The target was an ACT domain-containing protein from Actinomycetota.

Target sequence: MKVKQLTVFLENRSGRLAEVADILGRADINIRGFSTTEAAEYGILRLILTDPERARALLHDAGFTTHFSEVLCVKVEDVPGGLAGVLAQLAGAGVSIDYLYSISFWNICFAVRDIDRAVDLLKDEVTLLTDEEVRGL

Starting antibody Fv, numbered sequentially along each chain: VH: QVQLQESGPGLVKPSETLSLTCAVSGHIIGEDDVLGWIRQPPGRGLEWIGSILEGIPPRTNPSLKSRATISVDTSKNQFSLKLNSVTAADTAVYYCARRLLPRPGFQYWGQGTLVTVSS VL: DIQLTQSPSFLSASVGDRVTIICRASQGIDNKLAWYQQKPGKAPKLLIYAASNLQSGVPSRFSGSGSGTEFTLTISSLQPEDFATYYCQQNKELPLTFGQGTKVEIK

Predicted complex (target, then binder):
């Protein structure tokens, strides 16, 4: 119920995002979802991928700094109020959210404090995807 | 009630290394925490020394010519500054600070510690 | 490096006055500007982030505006506790830089 996220740090941001996308595309690695955050110190690209281990190896060989972390991926119904309902469940369970982003239009990834505790609190309250399910979207 | 507190020697001799630690309480250092060091010479303005995100190489002010090293110790929930080869120009109040991405601006600051560089 | 120039560097005003401080950047910084208040012997306190967003716990008499190269901090009705030095800070590119400060004294 924990999903592997690949984080890529982008220095000298011009053109580096496109380079990452090109490397992954040439390697036939699908991007299930992504998020970008820009700060003066760092460009941060967060990726949910079909093959994150191979992606990291390729990006490392291309000179990128990368890091794995774990996130929750929650199924959200594509209806009015669907996201609001899931956010209310996380809030009611006392789950602290660091950031979130959408992957495929039915699912939202959440970076949370104390992910193992969050899984225990949420597994019966929301639909958590497994890492294998996310890769196979 | 997140709190940051600087600690370290208040007096450092020229050519030696200034070493400071910032203890973070009320919050566990996480992926979105940009941890910074800023200094202020007495009666003068603010100068950014550098920033670090846990697990990533730090960024430092080029004006310090690579004299600054910033690190995080997640086991102690602390981060540190080392500034080598100090001179009188490095005399300042040193602040540690925390910024939560993606917001521009440091939301949390330590109280500051004066470091005097003198023979 | 992006230079930030504040004007005025010093002002004296009465309680109740509307106070305006300008920060001008040497090149465009979008909305990536913060404003801080610093009282003597204390650390800076964040007032405004992203040019116009009021930080939690900051009184509504403080406001920020501007984008690109010119930014304004406004105190709509100056209070005795607003006696301080104010700094702008850009977060568009490294090194992060601060304005030289504006000292506000109450008459």
């Amino acid at each position: 119920m924990k999903v592997k996220q690949l984080t890529v740090f982008l220095e000298n941001r011009s053109g580096r995002l496109a380079e990452v996308a090109d490397i992954l595309g040439r390697a036939d690695i699908n991007i299930r979802g992504f998020s970008t955050t820009e700060a003066a110190e760092y460009g941060i690209l967060r990726l949910i991928l079909t093959d994150p281990e191979r992606a990291r190896a390729l990006l490392h060989d291309a000179g990128f700094t990368t890091h794995f972390s774990e996130v929750l991926c929650v199924k959200v119904e594509d209806v009015p109020g669907g996201l609001a309902g899931v956010l209310a469940q996380l809030a009611g369970a006392g789950v602290s959210i660091d950031y979130l982003y959408s992957i495929s239009f039915w699912n939202i990834c959440f970076a949370v404090r104390d992910i193992d505790r969050a899984v225990d609190l949420l597994k019966d309250e929301v639909t958590l995807l497994t890492d294998e399910e996310v890769r196979g979207l | 009630q997140v709190q940051l507190q600087e600690s370290g020697p208040g007096l450092v001799k020229p050519s030696e290394t200034l070493s400071l630690t910032c203890a973070v309480s009320g919050h566990i250092i996480g992926e979105d925490d940009v941890l910074g060091w800023i200094r202020q010479p007495p009666g003068r303005g603010l100068e950014w020394i550098g920033s670090i995100l846990e697990g990533i190489p730090p960024r430092t002010n080029p004006s310090l010519k690579s004299r600054a090293t910033i690190s995080v110790d997640t086991s102690k929930n602390q981060f540190s500054l080392k500034l080598n080869s100090v001179t009188a120009a490095d005399t300042a109040v040193y602040y540690c600070a925390r910024r939560l991405l993606p917001r521009p601006g440091f939301q949390y600051w330590g109280q500051g510690t004066l470091v005097t560089v003198s023979s | 490096d992006i230079q930030l120039t504040q004007s005025p560097s010093f002002l004296s005003a009465s309680v109740g006055d509307r106070v305006t401080i300008i920060c001008r950047a040497s090149q465009g910084i979008d909305n990536k500007l913060a404003w801080y208040q610093q009282k003597p012997g204390k650390a800076p306190k964040l007032l405004i982030y992203a040019a116009s967003n009021l930080q939690s716990g900051v009184p509504s008499r403080f406001s920020g505006s501007g984008s690109g190269t010119e930014f304004t901090l406004t105190i709509s009705s100056l209070q005795p506790e607003d006696f301080a030095t104010y700094y702008c800070q850009q977060n568009k590119e490294l090194p992060l830089t601060f304005g030289q400060g504006t000292k506000v004294e109450i008459k």

All structures and outcomes here were predicted computationally, and none was tested by experiment.

## Variant 1: VL K32R

VL K32R, in CDR-L1, left predicted affinity essentially unchanged. The lysine had made no lasting contact, whereas arginine formed a salt bridge with target E38. Exposed ion pairs often gain little over their interactions with water, which may have applied here. The starting design remained the reference, the best design so far.

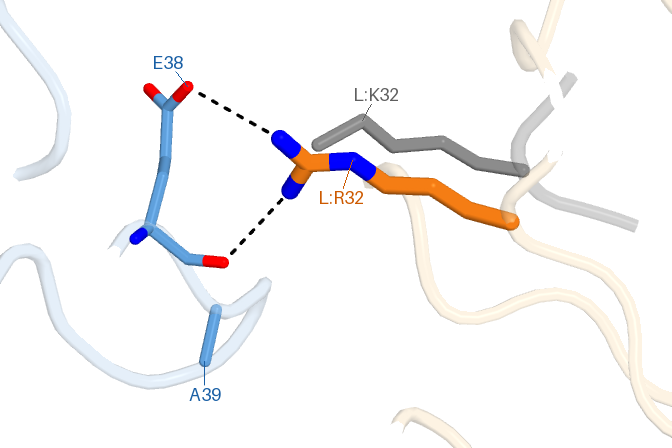
VL K32R near target E38 and A39, with the old side chain gray, the new one orange and target residues blue. Throughout, dashed lines are the polar contacts of just the one model drawn; some don't hold up in repeat predictions, and the text doesn't count them.

## Variant 2: VH I56L/R99Y

With VH I56L/R99Y, the modelled interface improved. In CDR-H2, I56 had rested against target F9 and Y42, while leucine met Y42 and I44 on the same hydrophobic strand surface. In CDR-H3, R99 had formed a salt bridge with target loop residue E41, and tyrosine instead hydrogen-bonded to it and lay against it.

Elsewhere, VH H27 and E31 gained hydrogen bonds to target R113 and S69, respectively, and VH P57 reached target F9. This variant could not apportion the credit, and both replacements entered the reference.

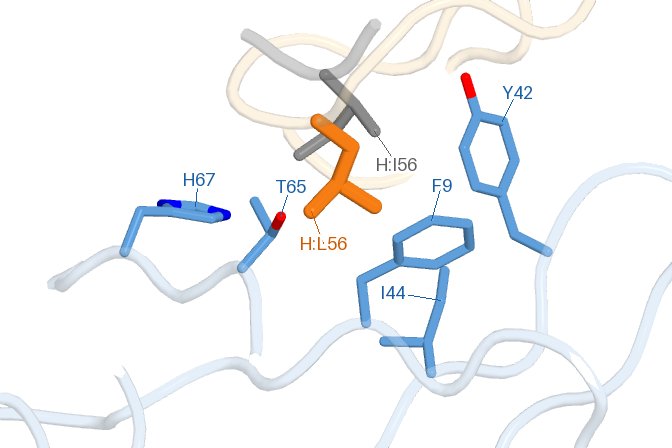
VH I56L with target F9, Y42, I44, T65 and H67.

## Variant 3: VH Y99R

The reversion VH Y99R scored below the reference. The salt bridge to target E41 returned, but VH L56 lost contact with target I44, and VH P57 and R59 with target F9. Tyrosine therefore contributed in its own right, perhaps by seating the antibody so that CDR-H2 fitted better. It was retained.

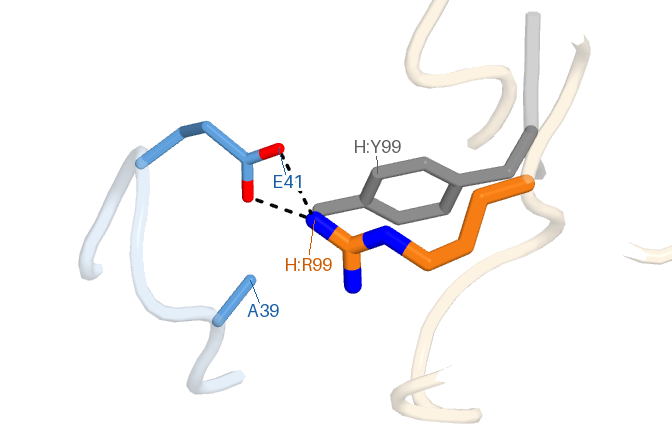
VH Y99R beside target A39 and E41.

## Variant 4: VH E54V and VL L96M

The predicted effect of VH E54V with VL L96M was strongly negative. VH E54, in CDR-H2, had only grazed target H67, and VL L96, in CDR-L3, had only grazed target A40 and E41. Afterwards the antibody could not be placed reliably on the target. Such marginal contacts did not explain the loss, and neither replacement could be singled out. Both were discarded.

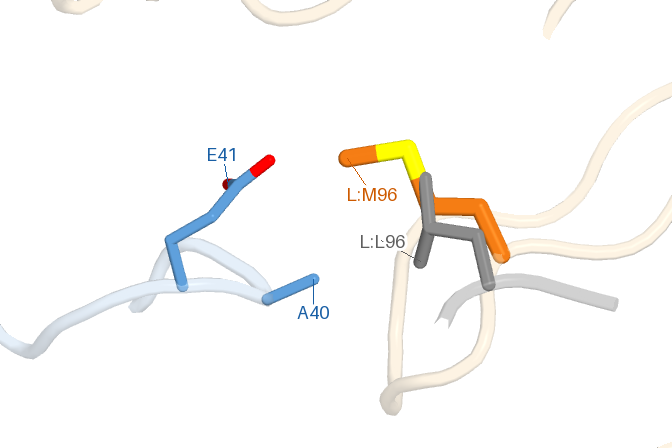
VL L96M near target A40 and E41.

## Variant 5: VH E31D

Predicted affinity increased with VH E31D in CDR-H1. Glutamate had hydrogen-bonded to target S69 and Y99. The shorter aspartate kept the bond and packing with target Y99, gave up S69 and added a backbone hydrogen bond to target R46.

Neighbouring VH D32 lost its salt bridge with R46 and now lay near the like-charged target D98. A closer fit at position 31 may have outweighed these costs. D31 was carried forward.

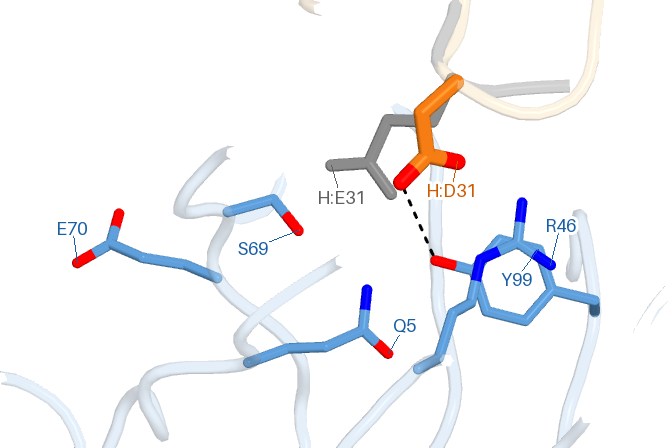
VH E31D among target Q5, R46, S69, E70 and Y99.

## Variant 6: VH Y99R

When VH Y99R was tried on the updated reference, the modelled interface deteriorated. A salt bridge again displaced tyrosine's hydrogen bond and packing with target E41, and VH R59 again lost target F9. Charge pairing thus seemed a poor trade for the ring in both backgrounds, and tyrosine stayed.

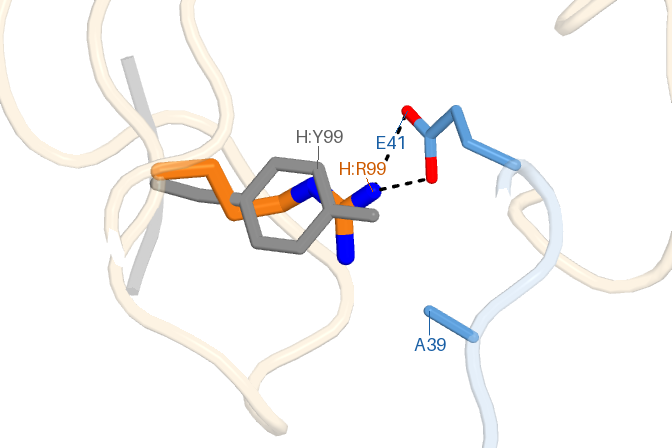
VH Y99R in the D31 background, with target A39 and E41.

## Variant 7: VH D32N

VH D32N, in CDR-H1, scored above the reference and replaced it. Aspartate had sat close to target D98, whereas asparagine hydrogen-bonded to target R46, and both lay against target Y99. The amide has nearly the same shape as the acid but no charge, so it probably relieved repulsion while supplying a polar partner for R46.

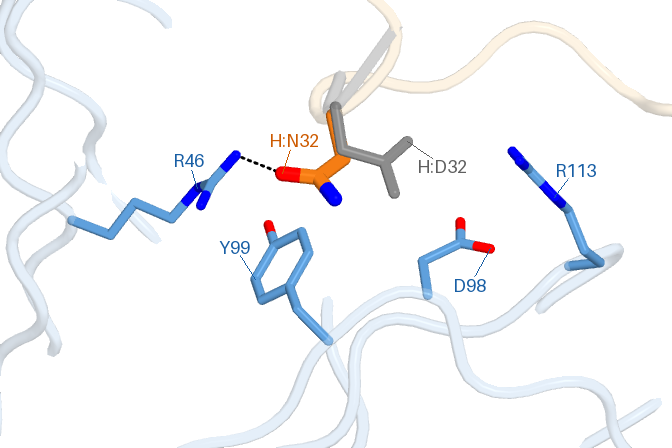
VH D32N with target R46, D98, Y99 and R113.

## Variant 8: VH Y99H

VH Y99H scored level with the reference. Histidine kept the hydrogen bond to target E41 but not tyrosine's packing, while VH V34 gained contact with E41 and VH L101 with target I44. Alongside the arginine results, this suggested that a hydrogen-bonding ring suited the position, with neighbours perhaps compensating for a smaller one. The reference kept tyrosine.

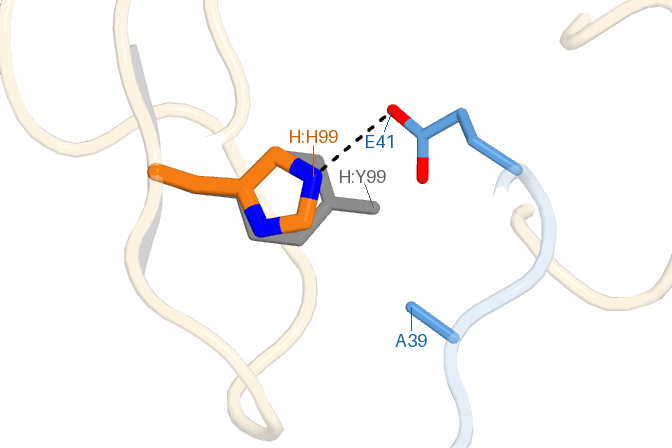
VH Y99H next to target A39 and E41.

## Variant 9: VL L94Q

The predicted effect of VL L94Q, in CDR-L3, was neutral. Leucine had covered target loop residues A40 and E41, which glutamine only brushed. VL L96 gained contact with E41, possibly offsetting the loss. The replacement was not kept.

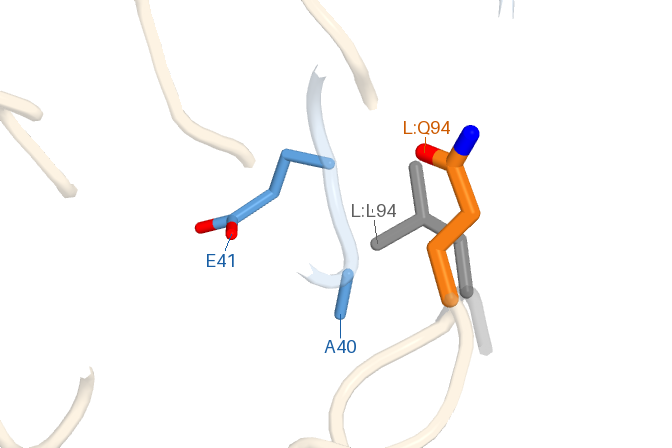
VL L94Q beside target A40 and E41.

## Variant 10: VL K92G

Predicted affinity held steady with VL K92G, also in CDR-L3. Lysine and glycine alike made only marginal contact with target A40, so the long, charged side chain apparently contributed little. The reference was unchanged.

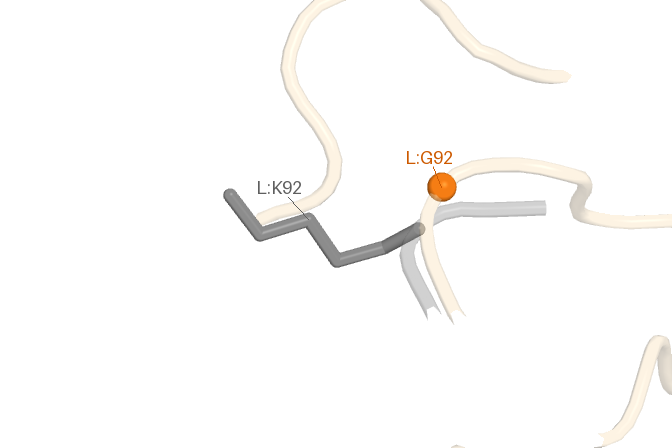
VL K92G, with no target residue near enough to be drawn.

## Variant 11: VH I28S/E54L

For VH I28S/E54L, the predicted effect was positive, and the pair entered the reference. In CDR-H1, I28 had scarcely reached target loop residue R113, whereas S28 formed a backbone hydrogen bond with it. A smaller side chain may have let the loop approach more closely.

In CDR-H2, L54 remained as peripheral to target H67 as glutamate had been. The new bond offered a plausible explanation, but neither replacement was tested alone.

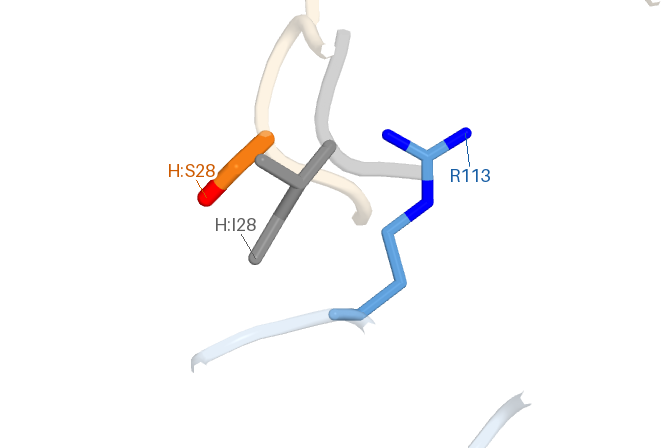
VH I28S with target R113.

## Variant 12: VH P57S/P102N

VH P57S/P102N scored far below the reference and was dropped. In CDR-H2, serine preserved P57's backbone hydrogen bond to target Y42 but lost its packing against F9 and T65. In CDR-H3, P102 had skimmed target T37 and E38, and asparagine skimmed only T37. VH R59 also lost target F9, although VH L101 gained target I44.

Exposing F9 was a plausible cost, and removing prolines may have loosened both loops. The two replacements' shares remained unknown.

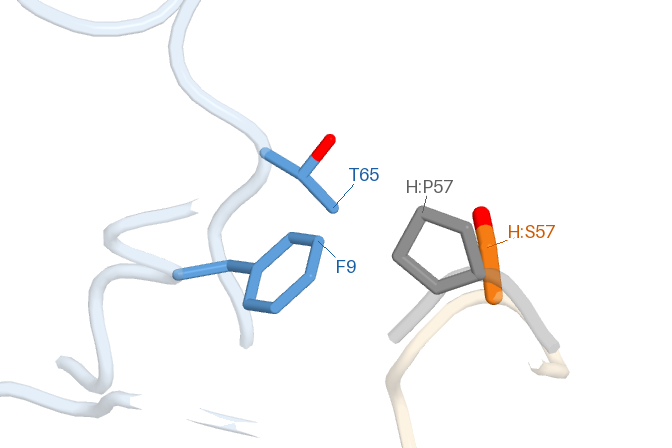
VH P57S with target F9 and T65.

## Variant 13: VH S28W/L101T

Predicted affinity decreased sharply with VH S28W/L101T. Tryptophan lost serine's backbone hydrogen bond to target R113 and found no stable contact of its own. In CDR-H3, threonine touched target T37 as leucine had. VH N32 also lost its hydrogen bond to target R46.

The bulky ring may have displaced CDR-H1, but the smaller, more polar residue at 101 could also have mattered. Neither was kept.

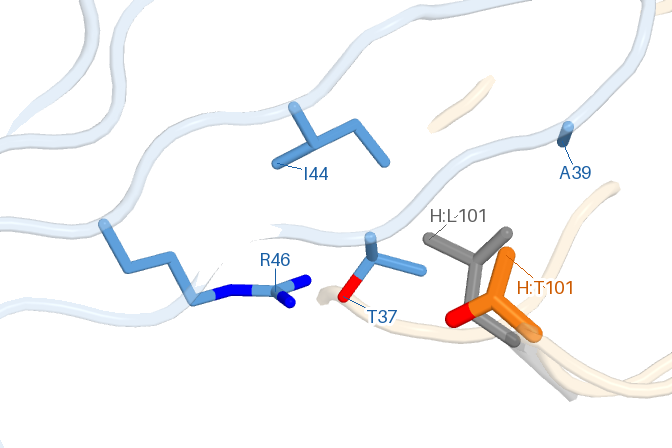
VH L101T among target T37, A39, I44 and R46.

## Variant 14: VH I52L

With VH I52L in CDR-H2, the modelled interface was about as good as before. Both isomers lay at the fringe of target Y42. VH S51 gained a backbone hydrogen bond to Y42 while VH H27 lost its bond to target R113, changes that may have cancelled. Isoleucine was retained.

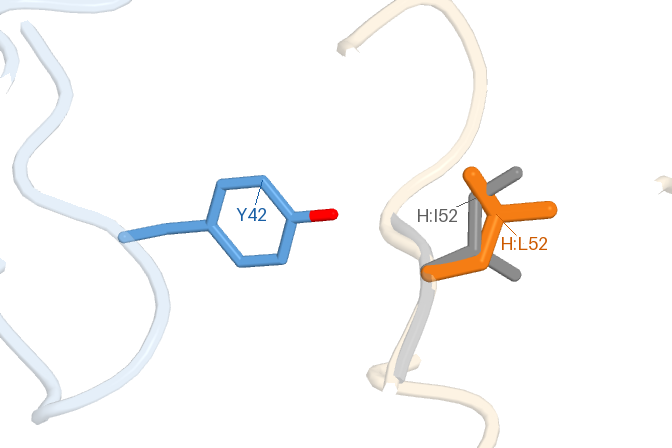
VH I52L near target Y42.

## The final design and the target's preferences

Variant 11 was the best overall, carrying VH I28S/E31D/D32N/E54L/I56L/R99Y and an unchanged VL. It scored far above the starting design, with a confidently predicted interface.

Final sequence: VH: QVQLQESGPGLVKPSETLSLTCAVSGHSIGDNDVLGWIRQPPGRGLEWIGSILLGLPPRTNPSLKSRATISVDTSKNQFSLKLNSVTAADTAVYYCARYLLPRPGFQYWGQGTLVTVSS VL: DIQLTQSPSFLSASVGDRVTIICRASQGIDNKLAWYQQKPGKAPKLLIYAASNLQSGVPSRFSGSGSGTEFTLTISSLQPEDFATYYCQQNKELPLTFGQGTKVEIK

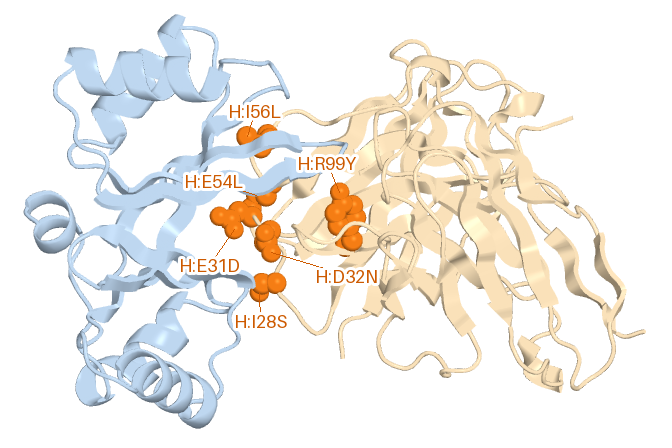
The final complex, with the target pale blue, the binder pale orange and side chains differing from the start as orange spheres.

The predictions favored an interface carried mainly by VH. On the polar surface formed by target Q5, R46, S69 and Y99, they preferred a short acid at VH 31 and a neutral amide at VH 32, close to target D98. Target R113 was held by VH H27, the backbone of a small residue at VH 28 and a salt bridge from VH D33, although VH R98 left a like charge nearby.

Target F9, Y42 and I44 were covered by nonpolar side chains at VH 53, 56 and 57, helped by VH R59. Target E41, also contacted by VH S51 and R59, was best served by a hydrogen-bonding ring at VH 99, either tyrosine or histidine. Single replacements at VL 32, 92 and 94 and at VH 52 mattered little.

The predictions argued against arginine at VH 99 and against an acid beside target D98. With less certainty, since these were tried only in pairs, they disfavored bulk at VH 28 with threonine at 101, removing the prolines at VH 57 and 102, and combining VH V54 with VL M96. Overall, they rewarded close packing and well-placed hydrogen bonds more than added salt bridges.